Nanobody substitutions at the surface of a cupin domain

The starting design is a 113-residue nanobody that lies with all three CDRs against a cupin domain-containing protein from Gammaproteobacteria. Every structure and binding effect described here is predicted by computation, not measured.

Target: MLLWEMISHLKADFPYTGLVNMSAPVWQVFDLDQLIEKAHKGDVDYEEFLSVPTMSCGIYYLKAGSKDMQGYHDEDELYVVLEGSGRLRVGQEDRAVKPGAVLFVRASEDHAFFEIEEDMTMLVLFAAQASGLH

Starting nanobody: EVQLVESGGGVVQPGGSLRLSCVASRIAVSDHGMAWYRQTPGNQRDWLATIARGGALFYADSVKGRFTVSRDNAKNTVYLQMNSLRPEDTALYYCRDQVNDYWGQGTLVTVSS

Predicted complex (target, then binder):
């Protein structure tokens, strides 16, 4: 039973006539240091902390010497390198990446991080195409 | 409340295969990053794999090439296909909705000769 249905059943005796919409908040705040620490403690390569219809966000943690194995996906990706160093390959090109790099990869493009020299921590955003766009 | 129910655990010989299922209610598995973990007695839960909302797949080094995470949106179910099982894969396996931090109650996998 939804909270709104409970309130509706009580309307006969309440002066309150406006129902509070319990929809998701219009804004949220995340503490990046806490998200990073959780990822490090859990030894979790990817932990999602936000998901809404048009985007999701997570922390991607790759230990030095790890191999990044990402499959095909349908969303554009943006990576913000927060810690560590390595290389990113997209198709047949690659480049070194380090803290401060902001990396964009178009949906469906094969890519992988490799030659991880120092444990890498990245903020990752996935963006879906809005309905009705071509 | 979100509920996650794992199933498909059992006893298998080394080298065998199992497919675990995690059926979700009150969320759509297509809307959330869904993950698999395992736990042995006296240890923290170990992350194994995530399927991100958009389909990106992430795996722990210990299971790469042997385990595959997938989902069936029509059945609102996330799967973990486990191949080439080893005795050290013996554990209680959990499904998790990462954003909401909801966990299932787990399904036991025993790999023994």
């Amino acid at each position: 039973m939804l909270l709104w249905e409970m309130i509706s059943h009580l309307k006969a005796d309440f002066p309150y006539t406006g129902l509070v919409n319990m929809s998701a908040p219009v804004w949220q705040v995340f503490d990046l240091d806490q998200l990073i620490e959780k990822a490090h403690k859990g030894d979790v390569d990817y932990e999602e902390f936000l998901s809404v219809p048009t985007m999701s966000c997570g922390i991607y943690y790759l230990k030095a010497g790890s191999k990044d194995m990402q499959g095909y996906h349908d969303e554009d990706e943006l990576y913000v390198v927060l810690e560590g160093s390595g290389r990113l390959r997209v198709g047949q090109e690659d480049r070194a990446v380090k803290p401060g790099a902001v990396l964009f990869v178009r949906a469906s493009e094969d890519h992988a991080f490799f030659e991880i020299e120092e444990d890498m921590t990245m903020l990752v955003l996935f963006a879906a195409q809005a309905s009705g766009l071509h | 409340e979100v509920q996650l129910v794992e199933s498909g655990g059992g006893v298998v010989q080394p080298g065998g295969s199992l497919r675990l299922s995690c059926v979700a209610s009150r969320i759509a598995v297509s809307d959330h990053g869904m993950a698999w973990y395992r736990q042995t007695p006296g240890n923290q839960r170990d992350w194994l794999a995530t399927i991100a909302r958009g389909g990106a797949l992430f795996y722990a080094d210990s299971v790469k090439g042997r385990f595959t995470v997938s989902r069936d949106n029509a059945k609102n179910t996330v799967y973990l296909q486990m191949n080439s099982l080893r005795p050290e894969d013996t554990a209680l396996y959990y499904c998790r909705d990462q954003v909401n931090d909801y966990w299932g109650q787990g399904t036991l996998v025993t790999v023994s000769s």

Numbering runs sequentially along each chain and follows no antibody scheme. The nanobody sits along target residues 44–53, mostly a β-strand. In CDR1, the backbones of D31 and G33 hydrogen-bond to target S51 and E48. In CDR2, T50 bonds to the backbone of target Y46, R53 pairs with target E75, A56 rests on target H73 and F126, and F58 lies against target Y46 and Y60. CDR3 brings R96 to target E47, and Q98 and V99 to the strand, while framework W47 covers target V44 and D45. Each candidate is compared with the parent, the best design up to that point.

1. D31->F/R53->K is predicted to be neutral. Position 31 bonds to target S51 through its backbone, which phenylalanine does equally well. K53 gives up the salt bridge to target E75 and the packing on M55, but keeps the hydrogen bonds to the backbone of V52 and P53 and adds contacts with E48, S51 and S56. The exchanges may roughly cancel, and the parent stays.

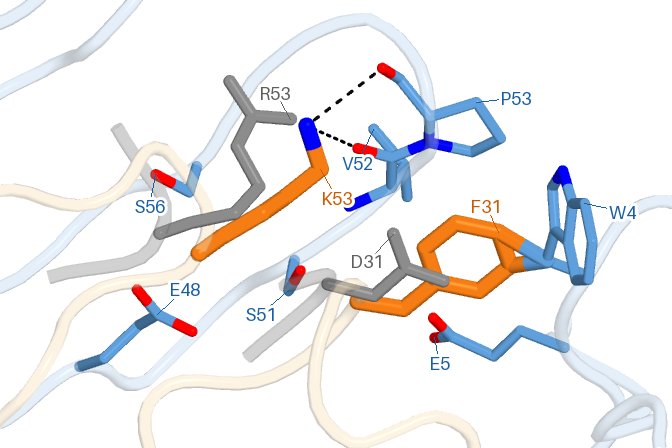
R53->K and D31->F with target residues including E48, S51, V52 and P53; old side chains are gray, new ones orange and the target's residues blue. These views use one predicted model apiece and draw its polar contacts as dashes; the text follows the consensus of the predictions, so the two can differ.

2. R53->L/V99->L brings a large predicted loss. No reliable pose emerges, so any explanation rests on the parent. Leucine cannot supply the side-chain hydrogen bonds or charge of R53, which is a plausible cause. It also branches differently from V99 and may fit less well over target E48, F49 and L50.

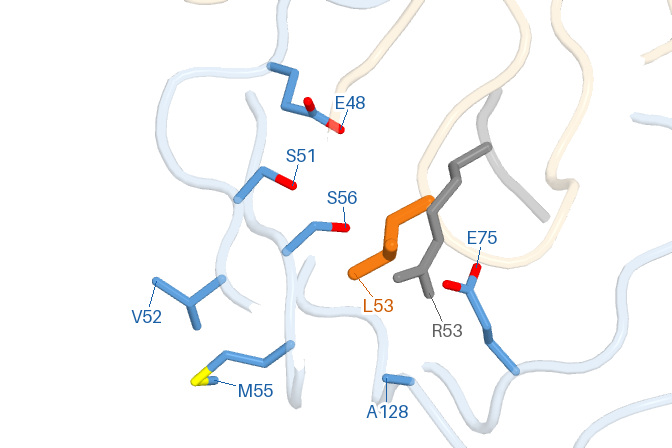
R53->L with target residues including S51, V52, M55 and E75.

3. With D31->L/G33->A/A56->G/L57->G, the modelled interface deteriorates, and the nanobody cannot be placed with confidence. G56 lacks the methyl group that met target H73 and F126, and two adjacent glycines could loosen CDR2. With four substitutions and no dependable contacts, the cause remains open.

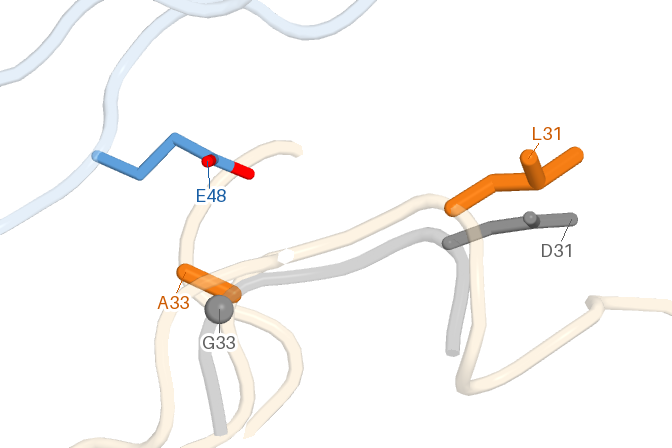
D31->L and G33->A with target E48.

4. D31->Y/Y59->A makes no appreciable predicted difference, and the parent is retained. The backbone bond from position 31 to target S51 again survives an aromatic side chain. Y59 only grazed target D45 and M69, and alanine still brushes D45, so little seems to be at stake at either position.

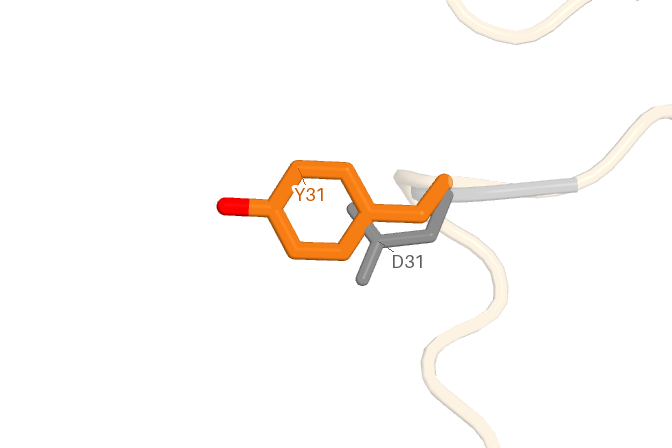
D31->Y, with the old binder laid onto the new pose and no target residue close enough to draw.

5. F58->G/D101->E is predicted to be strongly deleterious. The complex no longer has a convincing pose. In the parent, D101 makes no persistent contact, whereas F58 packs against target Y46 and Y60. Removing a ring from between aromatic partners is the likelier cause, though it is not tested alone.

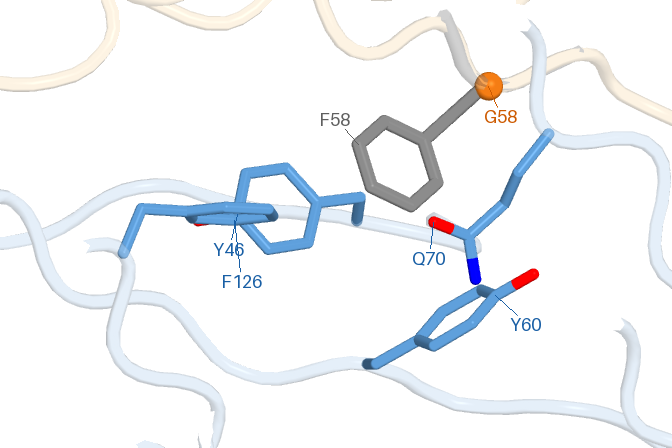
F58->G, with the variant laid onto the earlier design's pose beside target Y46, Y60, Q70 and F126.

6. For L57->Y/R96->L the result is a predicted loss, with the placement too uncertain to read contacts from. L57 only skimmed target residues 69–71. R96 sat near the like charge of target K38 but formed a salt bridge with E47. Leucine would remove both repulsion and attraction, and the attraction may be worth more.

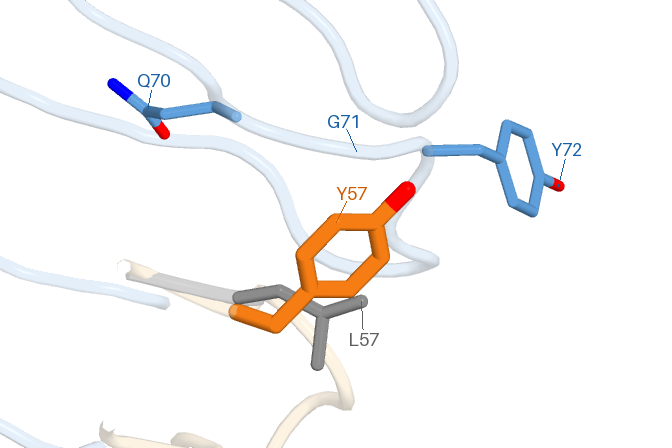
L57->Y, with the variant laid onto the earlier design's pose beside target Q70, G71 and Y72.

7. With H32->Y/A56->K, the modelled interface improves, and this candidate becomes the parent. Y32 packs on target S51, which histidine scarcely reached. The bigger change in contacts is at 56, where lysine stays against target F126, hydrogen-bonds to Q70, Y79 and H111, and forms a salt bridge with E77. Its long aliphatic stem can lie along the ring while its amine reaches a polar, acidic cluster beyond the range of alanine.

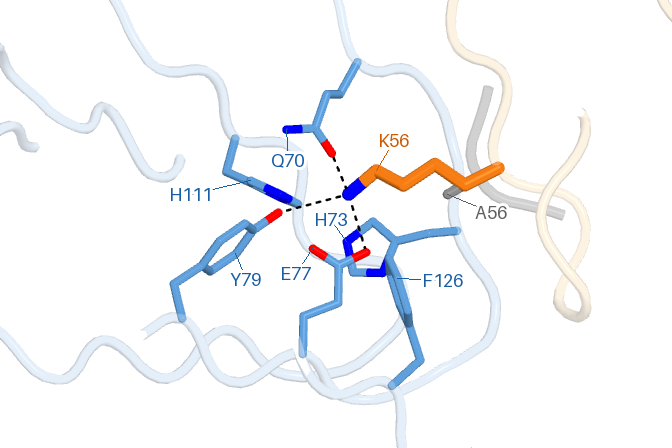
A56->K with target Q70, H73, E77, Y79, H111 and F126.

8. Y32->S/F58->Y/R96->H/Q98->W is predicted to be deleterious. The nanobody adopts a different pose, with Y58, H96 and W98 around target E117 and E118 and S32 making no lasting contact. Their former contacts with target Y46, Y60, E47 and S51 are gone. The new contacts belong to another binding mode and say little about which substitution upset the original one.

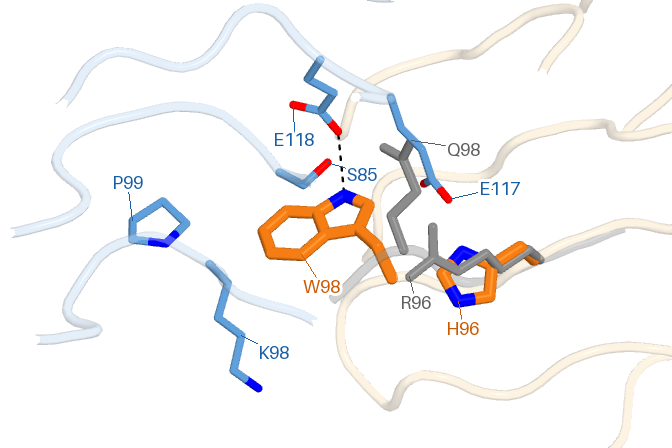
Q98->W and R96->H, with the old binder laid onto the new pose, beside target S85, K98, P99, E117 and E118.

9. A large predicted loss follows Y32->H/K56->G. H32 retreats to a marginal contact with target E48 and S51. G56 merely brushes target Y72 and H73, abandoning the polar cluster and F126. A new backbone bond between binder G54 and target D74 does not make up the difference. The missing lysine is the natural suspect, since far more contacts disappear with it.

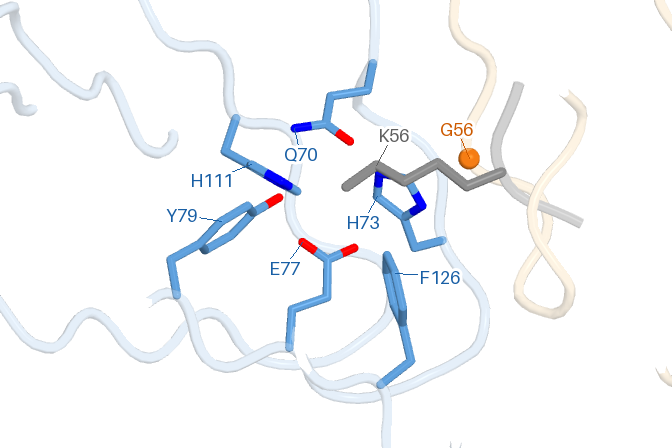
K56->G with target Q70, H73, E77, Y79, H111 and F126.

10. Under D31->Y/T50->I/R96->F/Y102->W, the modelled interface deteriorates sharply. Y31 keeps its backbone bond, I50 trades a hydrogen bond to target Y46 for packing, and W102 settles on target M22. F96 loses the salt bridge to target E47 and finds no replacement. Y31 was tolerated in candidate 4, and the result fits a need for charge at 96, although I50 or W102 may contribute.

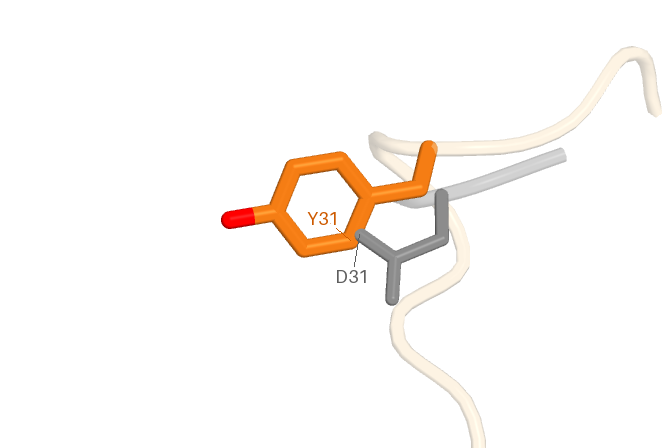
D31->Y, with no target residue close enough to draw.

11. G33->V/Y102->D comes out as neutral in the prediction, leaving the parent in place. V33 packs on target E48 but no longer makes the backbone bond to it, and D102 makes no stable contact. The pose shifts, so binder D31 and Y32 leave target S51 and T50 loses its bond, while binder Y37 reaches target D43 and R53 bonds to S51. Valine's bulk may force this rearrangement, with no net benefit.

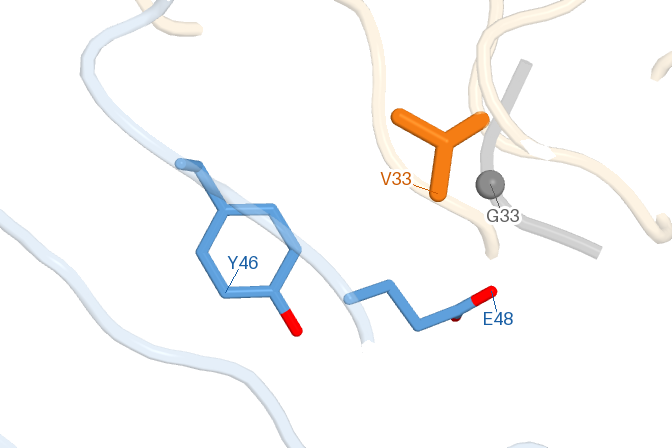
G33->V with target Y46 and E48.

12. A28->D/G33->A/K56->P/Q98->L gives a predicted loss. Position 28 stays out of contact, and in a shifted pose A33 both bonds to and packs on target E48. P56 touches target H73 and F126 but has no amine for the polar cluster. L98 lies on target E47 and E48 without glutamine's hydrogen bonds to the strand backbone. Replacing these polar contacts with packing probably accounts for the loss.

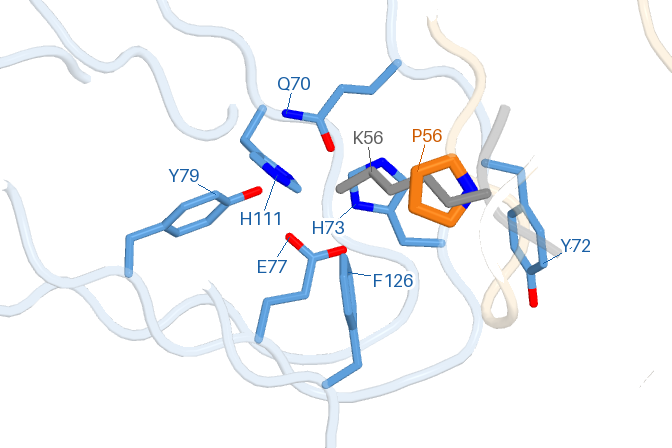
K56->P with target residues including Q70, H73, E77, Y79, H111 and F126.

13. Y32->H/G33->A is predicted to be beneficial and is carried forward. H32 makes only slight contact, but A33 packs on target E48 while keeping the backbone bond that valine lost. Binder R53 gains a bond to target S51 and F58 reaches target D45, while T50 loses its bond to target Y46 and Q98 its bond to E48. A methyl group seems about the right size at 33. The tolerance of H32 here also points to position 56 as the problem in candidate 9.

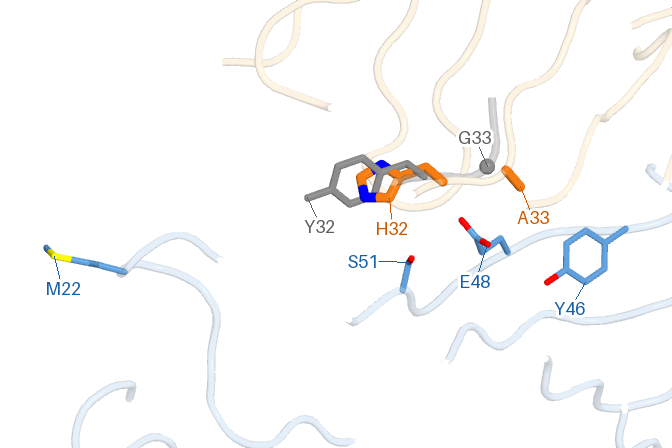
Y32->H and G33->A with target M22, Y46, E48 and S51.

14. G54->S/V99->I/N100->Y/Y102->L yields a predicted gain and becomes the new parent. S54 packs on target F126, where glycine had a backbone bond to target D74. I99 extends valine's coverage of target E48–L50 to S51, while Y100 and L102 make no steady contact. Binder R53 loses its salt bridge to target E75 and gains a backbone bond to E48, and framework K64 releases target K67. Added packing at 54 and 99 may explain the gain, but neither is isolated.

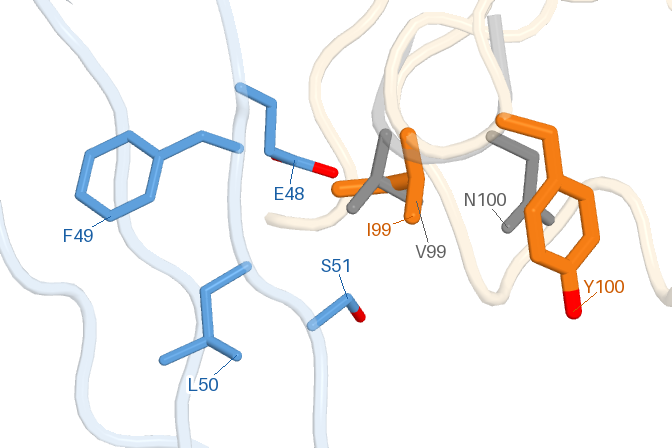
V99->I and N100->Y with target E48, F49, L50 and S51.

15. The modelled interface deteriorates greatly with S54->D/F58->S. The nanobody takes another pose, in which D54 has no regular partner and S58 only grazes target A64 and E117. Serine cannot replace the ring that covered target D45, Y46 and Y60, echoing candidate 5. Aspartate at 54 may also be unwelcome near target D74 and E75.

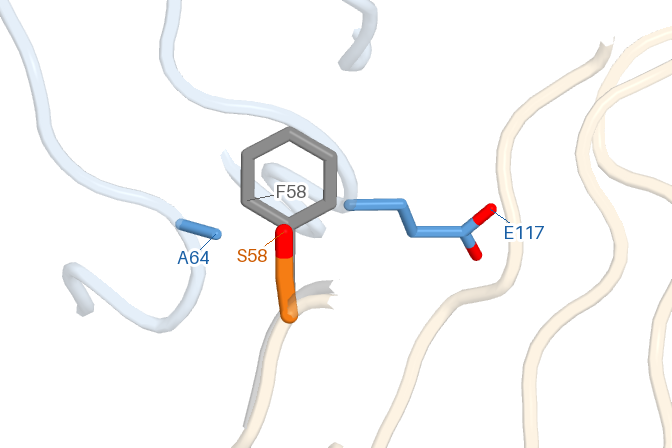
F58->S, with the old binder laid onto the new pose, beside target A64 and E117.

16. Y59->D/R96->Y is predicted to be severely deleterious. The pose changes, leaving D59 without contacts and Y96 against target K67 and M69 instead of E47. Position 59 was peripheral and accepted alanine, so the lost salt bridge is the more likely cause, although a new negative charge near target D45 could add to it.

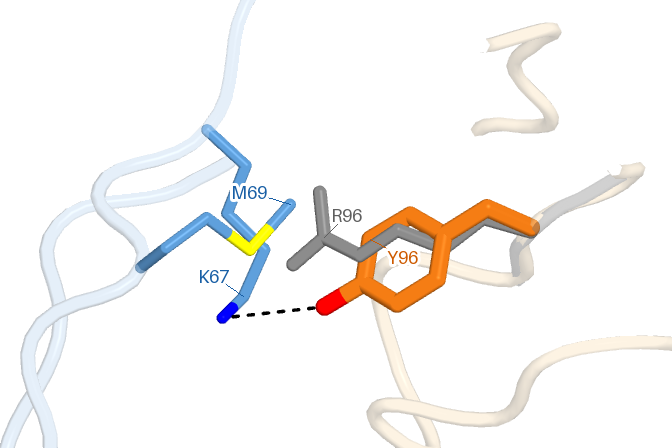
R96->Y, with the old binder laid onto the new pose, beside target K67 and M69.

The best design overall is candidate 14, a large predicted gain over the start with a confidently modelled interface. It carries G33->A/G54->S/A56->K/V99->I/N100->Y/Y102->L, with position 32 back at histidine. In this model, binder D101 also forms a salt bridge with target K38.

Final nanobody: EVQLVESGGGVVQPGGSLRLSCVASRIAVSDHAMAWYRQTPGNQRDWLATIARSGKLFYADSVKGRFTVSRDNAKNTVYLQMNSLRPEDTALYYCRDQIYDLWGQGTLVTVSS

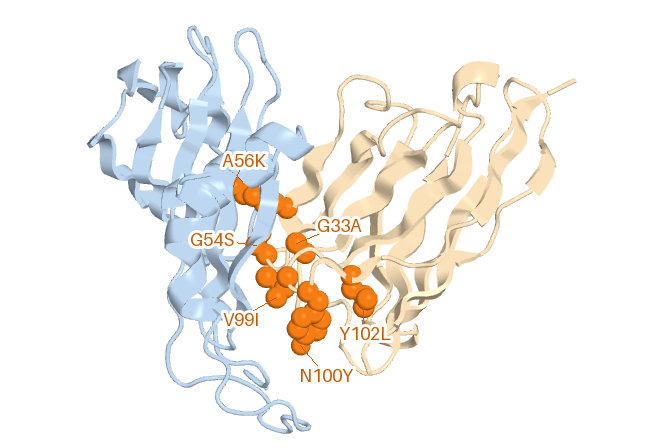
The whole final complex, with the target pale blue, the binder pale orange and side chains that differ from the start as orange spheres.

The predictions favor a binder that follows the target's Y46–V52 strand and reaches into the polar cluster of Q70, E77, Y79 and H111. Lysine at binder position 56 suits that cluster, phenylalanine at 58 covers target Y46 and Y60, and arginine at 96 pairs with target E47. Every candidate that replaces one of these three is predicted to be worse, though always alongside other substitutions. Position 53 appears to need a long, basic hydrogen-bond donor, with the E75 salt bridge itself dispensable, and glutamine at 98 supplies a bond to the strand backbone.

Around these contacts, the models favor modest additions of packing, with alanine at 33, serine at 54 and isoleucine at 99. Position 31 works through its backbone and tolerates aromatic side chains, and 102 accepts varied residues. The changes to avoid, on these predictions, are glycine or proline at 56, a small residue at 58, and nonpolar or aromatic replacements for the polar side chains at 53, 96 and 98.